Q: How does a small protein grip a site where flat nonpolar patches lie among charged and polar groups? It has to cover the greasy surfaces without stranding polar atoms away from water. Here the target is a polysaccharide lyase beta-sandwich domain-containing protein from Enterococcus, possibly just one domain of it, and the binder is an 84-residue minibinder.

The target sequence: MNEKGLKEYAEKEPVTILQNTPKIQAVKVKESGYLGINFWDNTGGELDGLKTDKPLSVLKKINEQEKSYTFADLAHTKTKITIELPNDFEAVRSMSEGITYDEQMGRFTIDFSQTSDTQKQIVVE

The starting binder: GKSEKIAVIEFPEPITNKQLKYALFFSAYFMGEFAFRYDEKEKRLYVILLELSEEVLKIIIEIFKEFFPNIDPSVIEELKKLFN

Folding the sequences together gives this model.
Amino acid sequence: MNEKGLKEYAEKEPVTILQNTPKIQAVKVKESGYLGINFWDNTGGELDGLKTDKPLSVLKKINEQEKSYTFADLAHTKTKITIELPNDFEAVRSMSEGITYDEQMGRFTIDFSQTSDTQKQIVVE
Amino acid sequence: GKSEKIAVIEFPEPITNKQLKYALFFSAYFMGEFAFRYDEKEKRLYVILLELSEEVLKIIIEIFKEFFPNIDPSVIEELKKLFN
Repeated sequence: MNEKGLKEYAEKEPVTILQNTPKIQAVKVKESGYLGINFWDNTGGELDGLKTDKPLSVLKKINEQEKSYTFADLAHTKTKITIELPNDFEAVRSMSEGITYDEQMGRFTIDFSQTSDTQKQIVVE
Repeated sequence: GKSEKIAVIEFPEPITNKQLKYALFFSAYFMGEFAFRYDEKEKRLYVILLELSEEVLKIIIEIFKEFFPNIDPSVIEELKKLFN
């Protein structure tokens, strides 16, 4: 993104602030409906059906066929983070290496302890 | 360590609601590369660096130039030190 593009983009006011508290910061991108969430609290949090037990950054993207959730280790925990996704998908389409899914409990574990990757992703349909 | 690189920027006055909106937007847009966290009480903008690359540094500098023009230029030099 160049300087002119960044300025033009900002002038369109592309986001809505959904929440801005010490524990959770969340925005929705107006045009795409993408949802960005930073969970800052050491005990995690919950927003829009997304739940985490530790600090975590989440970007939810929706298109015609699928939803993708991208995660980053916001507080550099370098641990396993347990999350729940909204209960509105039929199947897991893909998961990054280091993610496991307990289908019976409806929980995913994202392992940041053994990776150099800055992002992990879950795609559902 | 590299995974613990945080820059702290203090402001004499609270940032505007527009600046806050853009800081949060760019945290979502560039998630996994960096994040901004604003502490309104202490008037501090935290820049959490998740990826230490020249591209990330350049993006953050452009954001500051366009949306935070009141930042002391010395902040940019301190930020550059974190990438080395």

A: We can compare each mutant with the parent sequence, meaning the best design so far. All the structures and binding outcomes here are computed predictions, and none is an experimental measurement.

Q: Does the R37I mutant of the binder hold on to the target more tightly?

A: Seemingly not; its predicted grip loosens greatly. In the parent sequence, R37 on the second strand lies against target W40, whereas the mutant cannot be placed reliably on the target. Arginine's long chain and flat, charged tip suit an aromatic face, and isoleucine probably cannot stand in for them.

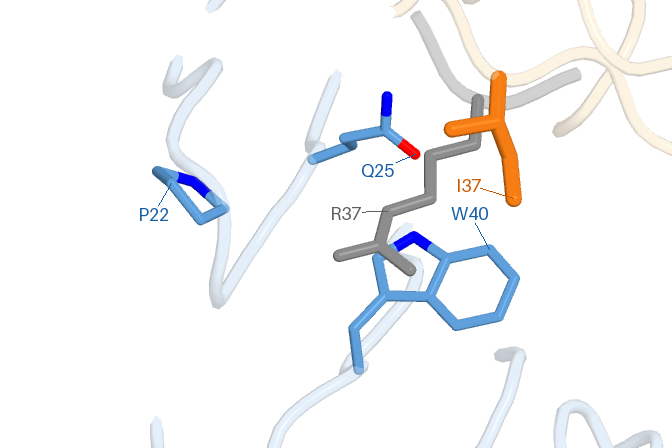
Binder substitution R37I, with the old side chain gray, the new one orange, and target P22, Q25 and W40 blue. Dashes in these pictures mark polar contacts in a single prediction; the description keeps to bonds found in a majority of the models.

Q: Would the binder bind better or worse after R37S/L50M?

A: Worse, by the prediction. Binder R37 meets target W40 and loop residue L50 meets target H76, and with both replaced no dependable bound arrangement emerges. Losing arginine is a plausible cause, though the methionine's share is unknown.

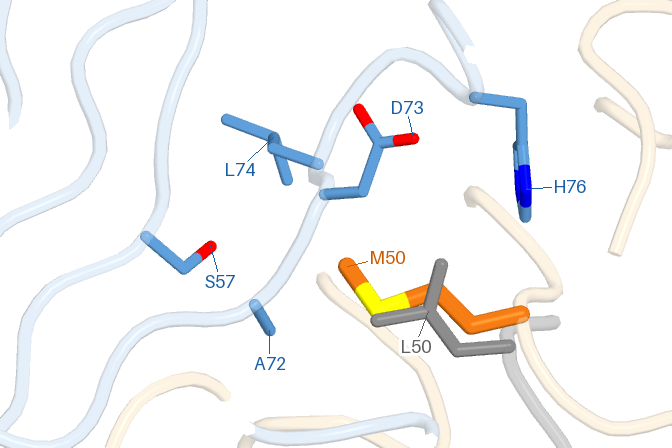
Binder L50M with target S57, A72, D73, L74 and H76.

Q: Explain what L49F/E62D does to binding.

A: It leaves predicted binding about unchanged. On the binder's third strand, position 49 goes from grazing target H76 to making a backbone hydrogen bond with it. On the second helix, D62 touches target E3 but keeps a negative charge beside that acid, as E62 does. Neither substitution is kept.

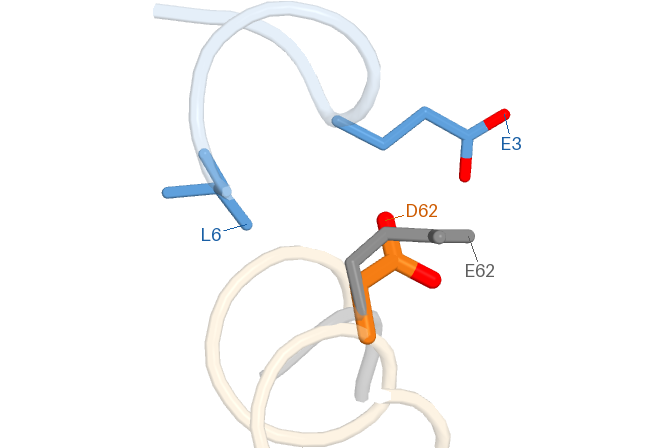
Binder E62D with target E3 and L6.

Q: Would R37S/F67M be a stronger or a weaker candidate for binding the target?

A: Far weaker, the prediction suggests, with no trustworthy docked structure. Besides the arginine on target W40, this replaces binder F67, whose ring rests on target A10. Disturbing two separate patches may be especially costly.

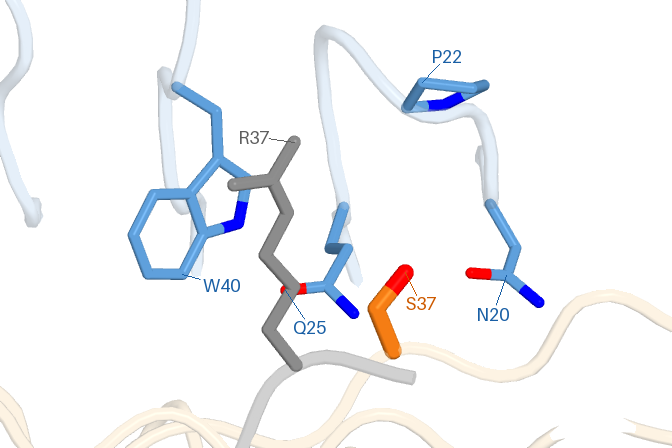
Binder R37S with target N20, P22, Q25 and W40.

Q: Does M31L/Y38E hold on more tightly?

A: Seemingly not; its modelled grip loosens and its placement becomes uncertain. Binder loop residue M31 nestles among target S57, V58, L59, T70 and F71, while binder Y38 only brushes target Q25. Either the leucine's shape or the added charge could be responsible.

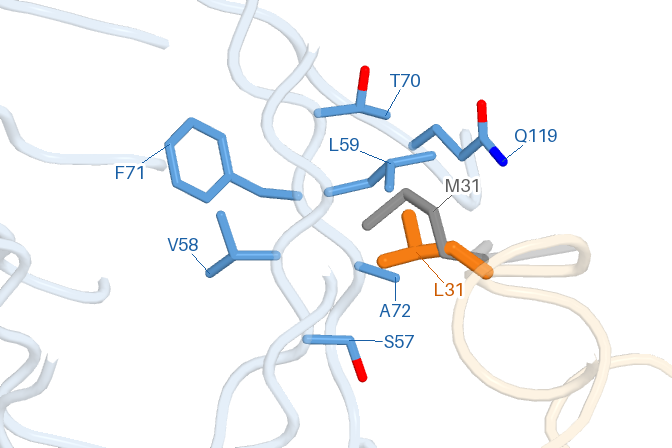
Binder M31L with target S57, V58, L59, T70, F71, A72 and Q119.

Q: Would binding be better or worse after F36Q?

A: Much worse, as predicted. F36, on the binder's second strand, only skims target Q25, N38 and W40, so its contacts hardly explain why the mutant has no clear binding position. A polar amide may upset nonpolar packing that supports the strand.

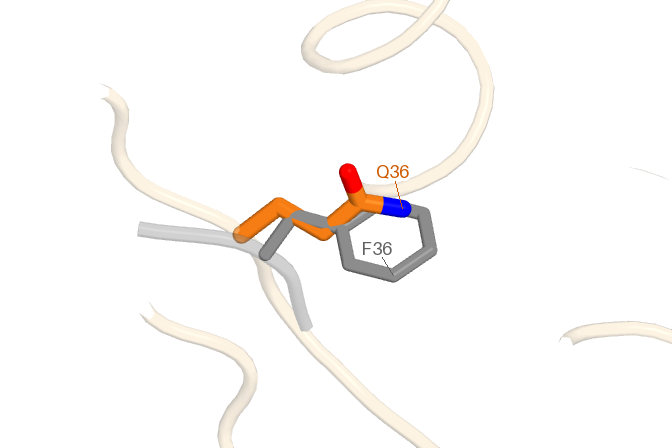
Binder F36Q, with no target residue near enough to draw.

Q: What does Y38D do to binding?

A: Predicted binding stays about the same. The binder trades a glancing contact with target Q25 for a hydrogen bond to target N20, and its F25 reaches target V29. The ring at position 38 looks dispensable, but the parent sequence stands.

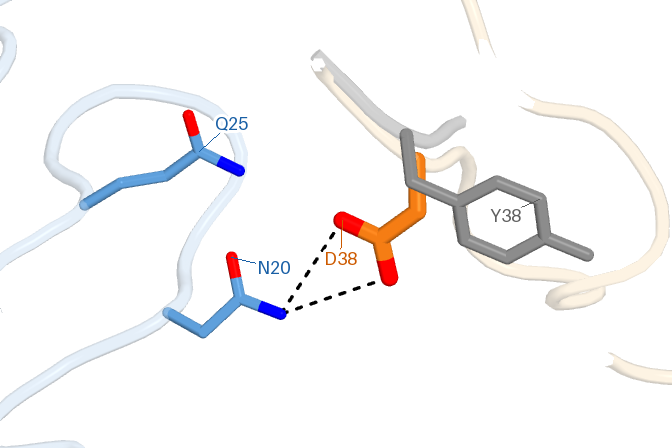
Binder Y38D with target N20 and Q25.

Q: Is R37F/L50H a stronger or a weaker candidate?

A: Weaker, it seems from the prediction. The binder residues facing target W40 and H76 both change, and no convincing complex results. At least alongside H50, an aromatic ring does not appear to replace the arginine.

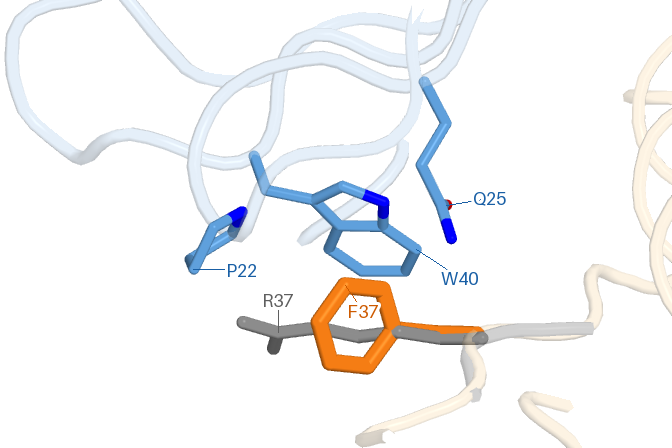
Binder R37F with target P22, Q25 and W40.

Q: Does S27H grip the target more tightly?

A: Seemingly not; the computed grip is far looser. S27, on the binder's first helix, makes only faint contact with target N38. Histidine may be too bulky for that space, although there is no reliable mutant complex to confirm it.

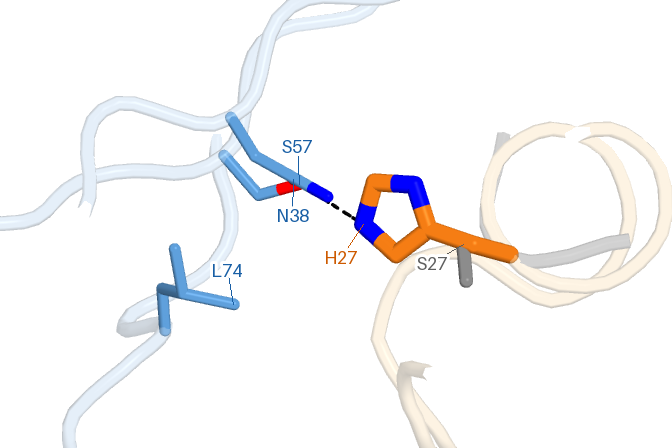
Binder S27H with target N38, S57 and L74.

Q: Would the binder bind better or worse after M31I?

A: Far better, by the prediction. Binder I31 sits against the same target residues as methionine, S57, V58, L59, T70 and F71, though the backbone hydrogen bond to target Q119 goes. Binder F25 gains target A10 and V29, and binder F67 shifts from target A10 to K7. Isoleucine branches near the backbone and is less flexible than methionine or leucine, so it may fit this patch with less loss of freedom. M31I enters the parent sequence.

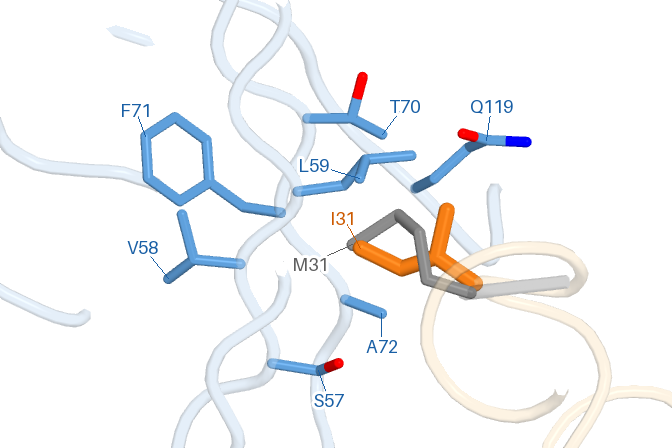
Binder M31I with target S57, V58, L59, T70, F71, A72 and Q119.

Q: Explain what F26W/Y38H does to binding.

A: It impairs predicted binding. Binder W26 keeps target L6 and adds A10, and binder H38 turns light contacts with target N20 and Q25 into hydrogen bonds. However, the salt bridge from binder E66 to target K7 disappears. The larger ring might disturb how the helices meet, but neither substitution is tested alone.

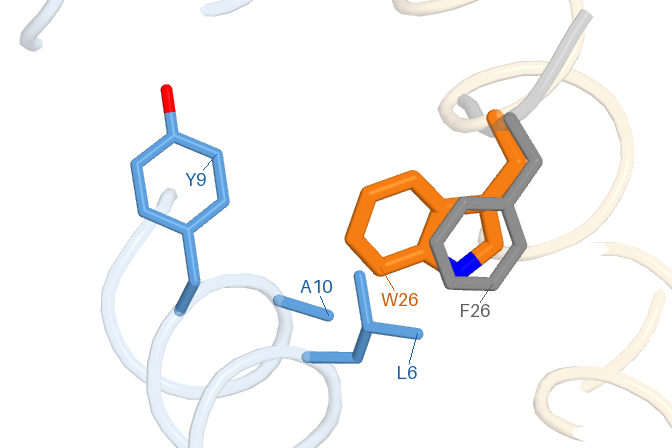
Binder F26W with target L6, Y9 and A10.

Q: Would I48T make a stronger or a weaker candidate?

A: Neither; it is predicted to be equivalent and is not kept. On the binder's third strand, threonine leans on target W40 as isoleucine does, perhaps because both are similarly branched. Binder K21 gains a hydrogen bond to the backbone of target V15, while binder R37 loses one to the backbone of target P22.

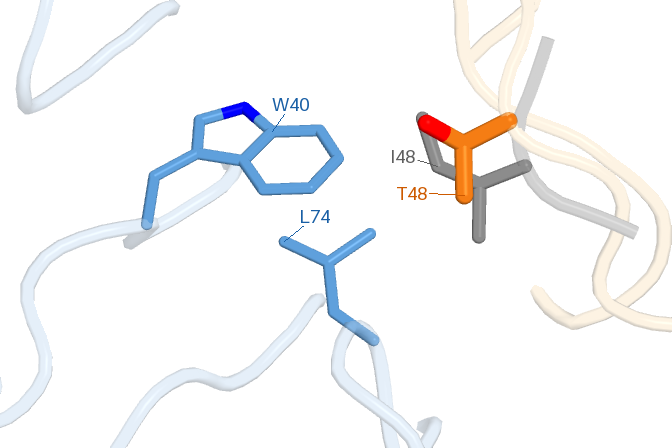
Binder I48T with target W40 and L74.

Q: Does F36I hold on more tightly?

A: Seemingly not; its expected grip stays similar. Both side chains lie at the fringe of target Q25, N38 and W40. Binder S27 gains a hydrogen bond to target N38, while binder L24 and F25 lose target I17 and A10 respectively. Set beside F36Q, this suggests that position 36 needs nonpolar character more than a ring.

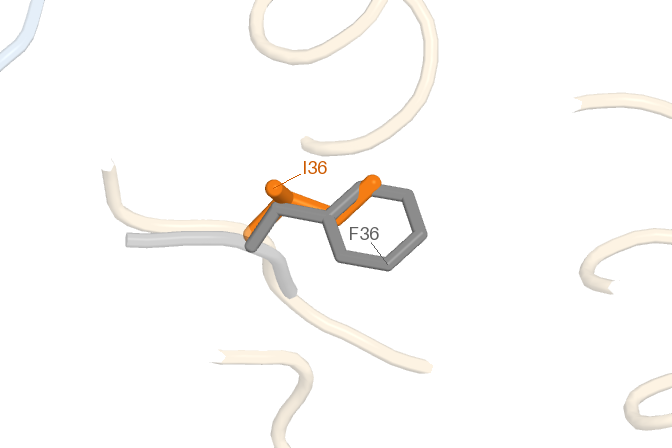
Binder F36I, with no target residue within drawing range.

Q: Is binding better or worse after Y22P/A28I?

A: Neither, it is predicted to be similar. On the binder's first helix, position 22 moves from target A10 to Y9, and I28 settles against target V27, G36 and L59, which alanine scarcely reaches. Fuller packing might offset proline's tendency to strain a helix, or both may be neutral. The parent sequence still carries only M31I.

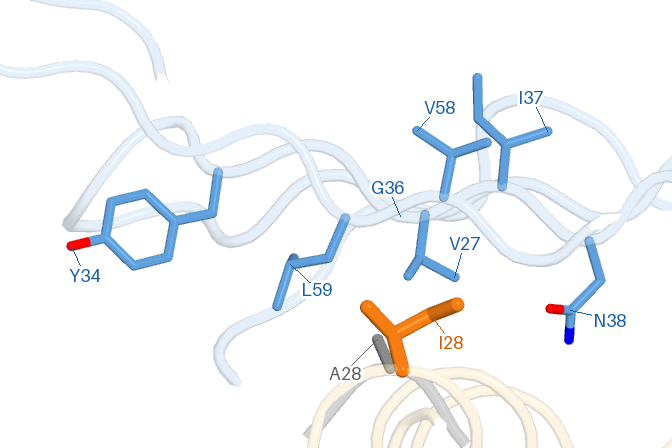
Binder A28I with target residues including V27, G36 and L59.

Q: What does E4P do to binding?

A: It enhances predicted binding. E4, in the binder's opening loop, has no lasting partner on the target, whereas P4 rests against target A75 and H76. Binder K2 also gains a backbone hydrogen bond to that histidine. Proline probably stiffens the loop while offering a compact nonpolar surface. E4P is carried forward.

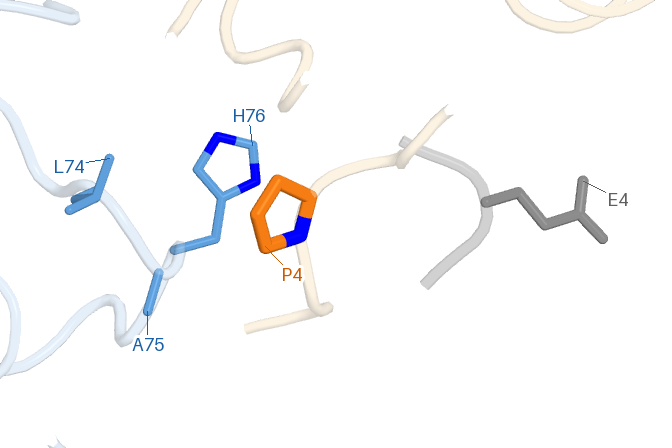
Binder E4P with target L74, A75 and H76, the old binder overlaid on the new pose.

Q: Would A28D be a stronger or a weaker candidate?

A: Far weaker, according to the prediction. Binder A28 lies just within reach of target V27, G36 and L59, and aspartate contacts only the glycine. A carboxylate here probably gives up water without finding a compensating partner, a cost that neither alanine nor isoleucine pays.

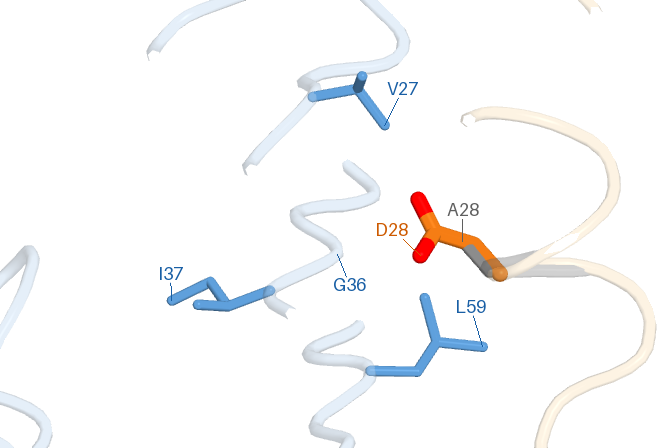
Binder A28D with target V27, G36, I37 and L59.

Q: Does Y46E/I48T hold on to the target more tightly?

A: Seemingly yes, in the prediction. On the binder's third strand, position 46 has no persistent target contact before or after, and position 48 stays on target W40. The backbone hydrogen bond to target H76 passes from binder K2 to L50, and binder E66 and F67 gain target E3 and L6 respectively. I48T alone is neutral in an earlier parent, which points to Y46E or the combination, but the local contacts don't explain the gain. Both join the parent sequence.

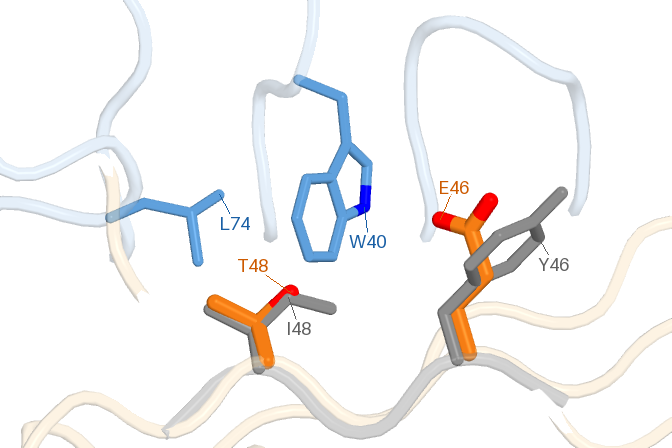
Binder Y46E/I48T with target W40 and L74.

Q: Would the binder bind better or worse after Y29E?

A: Neither; modelled binding is similar. Binder E29, on the first helix, keeps the tyrosine's contact with target Y9 and adds hydrogen bonds to target Y9 and Y34. These may only repay the cost of drawing glutamate out of water, and the substitution is not kept.

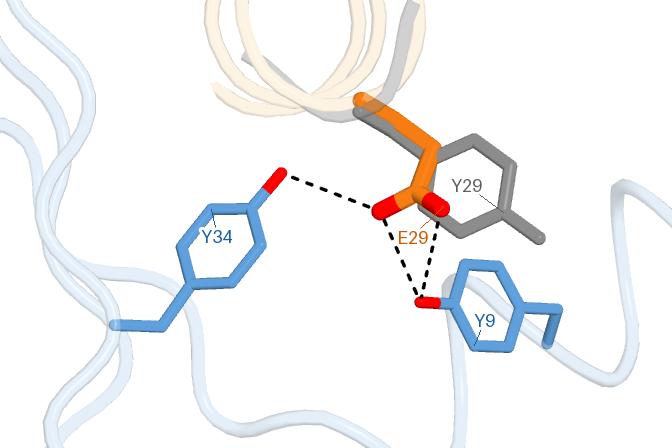
Binder Y29E with target Y9 and Y34.

Q: Explain what E51L does to binding.

A: It leaves predicted binding essentially unchanged. Neither side chain at this binder loop position engages the target consistently, so the added nonpolar surface seems to go unused. Binder F67 loses target A10 without evident cost.

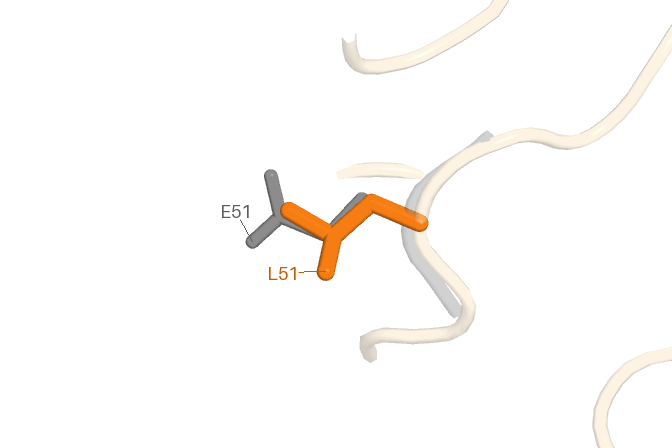
Binder E51L, with no target residue close enough to show.

Q: Which design ranks highest overall?

A: The one carrying E4P/M31I/Y46E/I48T. It is predicted to bind far better than the start, and its interface is modelled with confidence.

Its sequence: GKSPKIAVIEFPEPITNKQLKYALFFSAYFIGEFAFRYDEKEKRLEVTLLELSEEVLKIIIEIFKEFFPNIDPSVIEELKKLFN

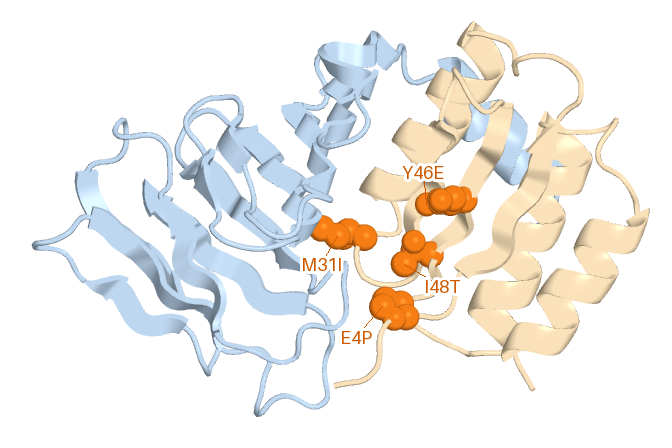
The whole final complex, with the target pale blue, the binder pale orange, and side chains that differ from the start as orange spheres.

Q: So what does this target want from a binder?

A: The predictions favor isoleucine at binder position 31, against the target strands bearing L59 and F71, and proline at position 4, beside target A75 and H76. They favor keeping binder R37 on target W40, since every mutant lacking it ranks lower. That tryptophan accepts either isoleucine or threonine at binder position 48, with the best design pairing T48 with E46.

In the modelled complex, binder L24, F25, F26 and F67 supply nonpolar cover for a surface that includes target L6, Y9, A10, I17 and V27, although none is varied alone. Binder position 36 appears to need a hydrophobic side chain, 27 a small one, and 28 a nonpolar one.

The predictions argue against an acid at 28, histidine at 27 and glutamine at 36. They also give little reason to chase hydrogen bonds for their own sake, since new ones at binder positions 29 and 38 bring no gain in expected binding.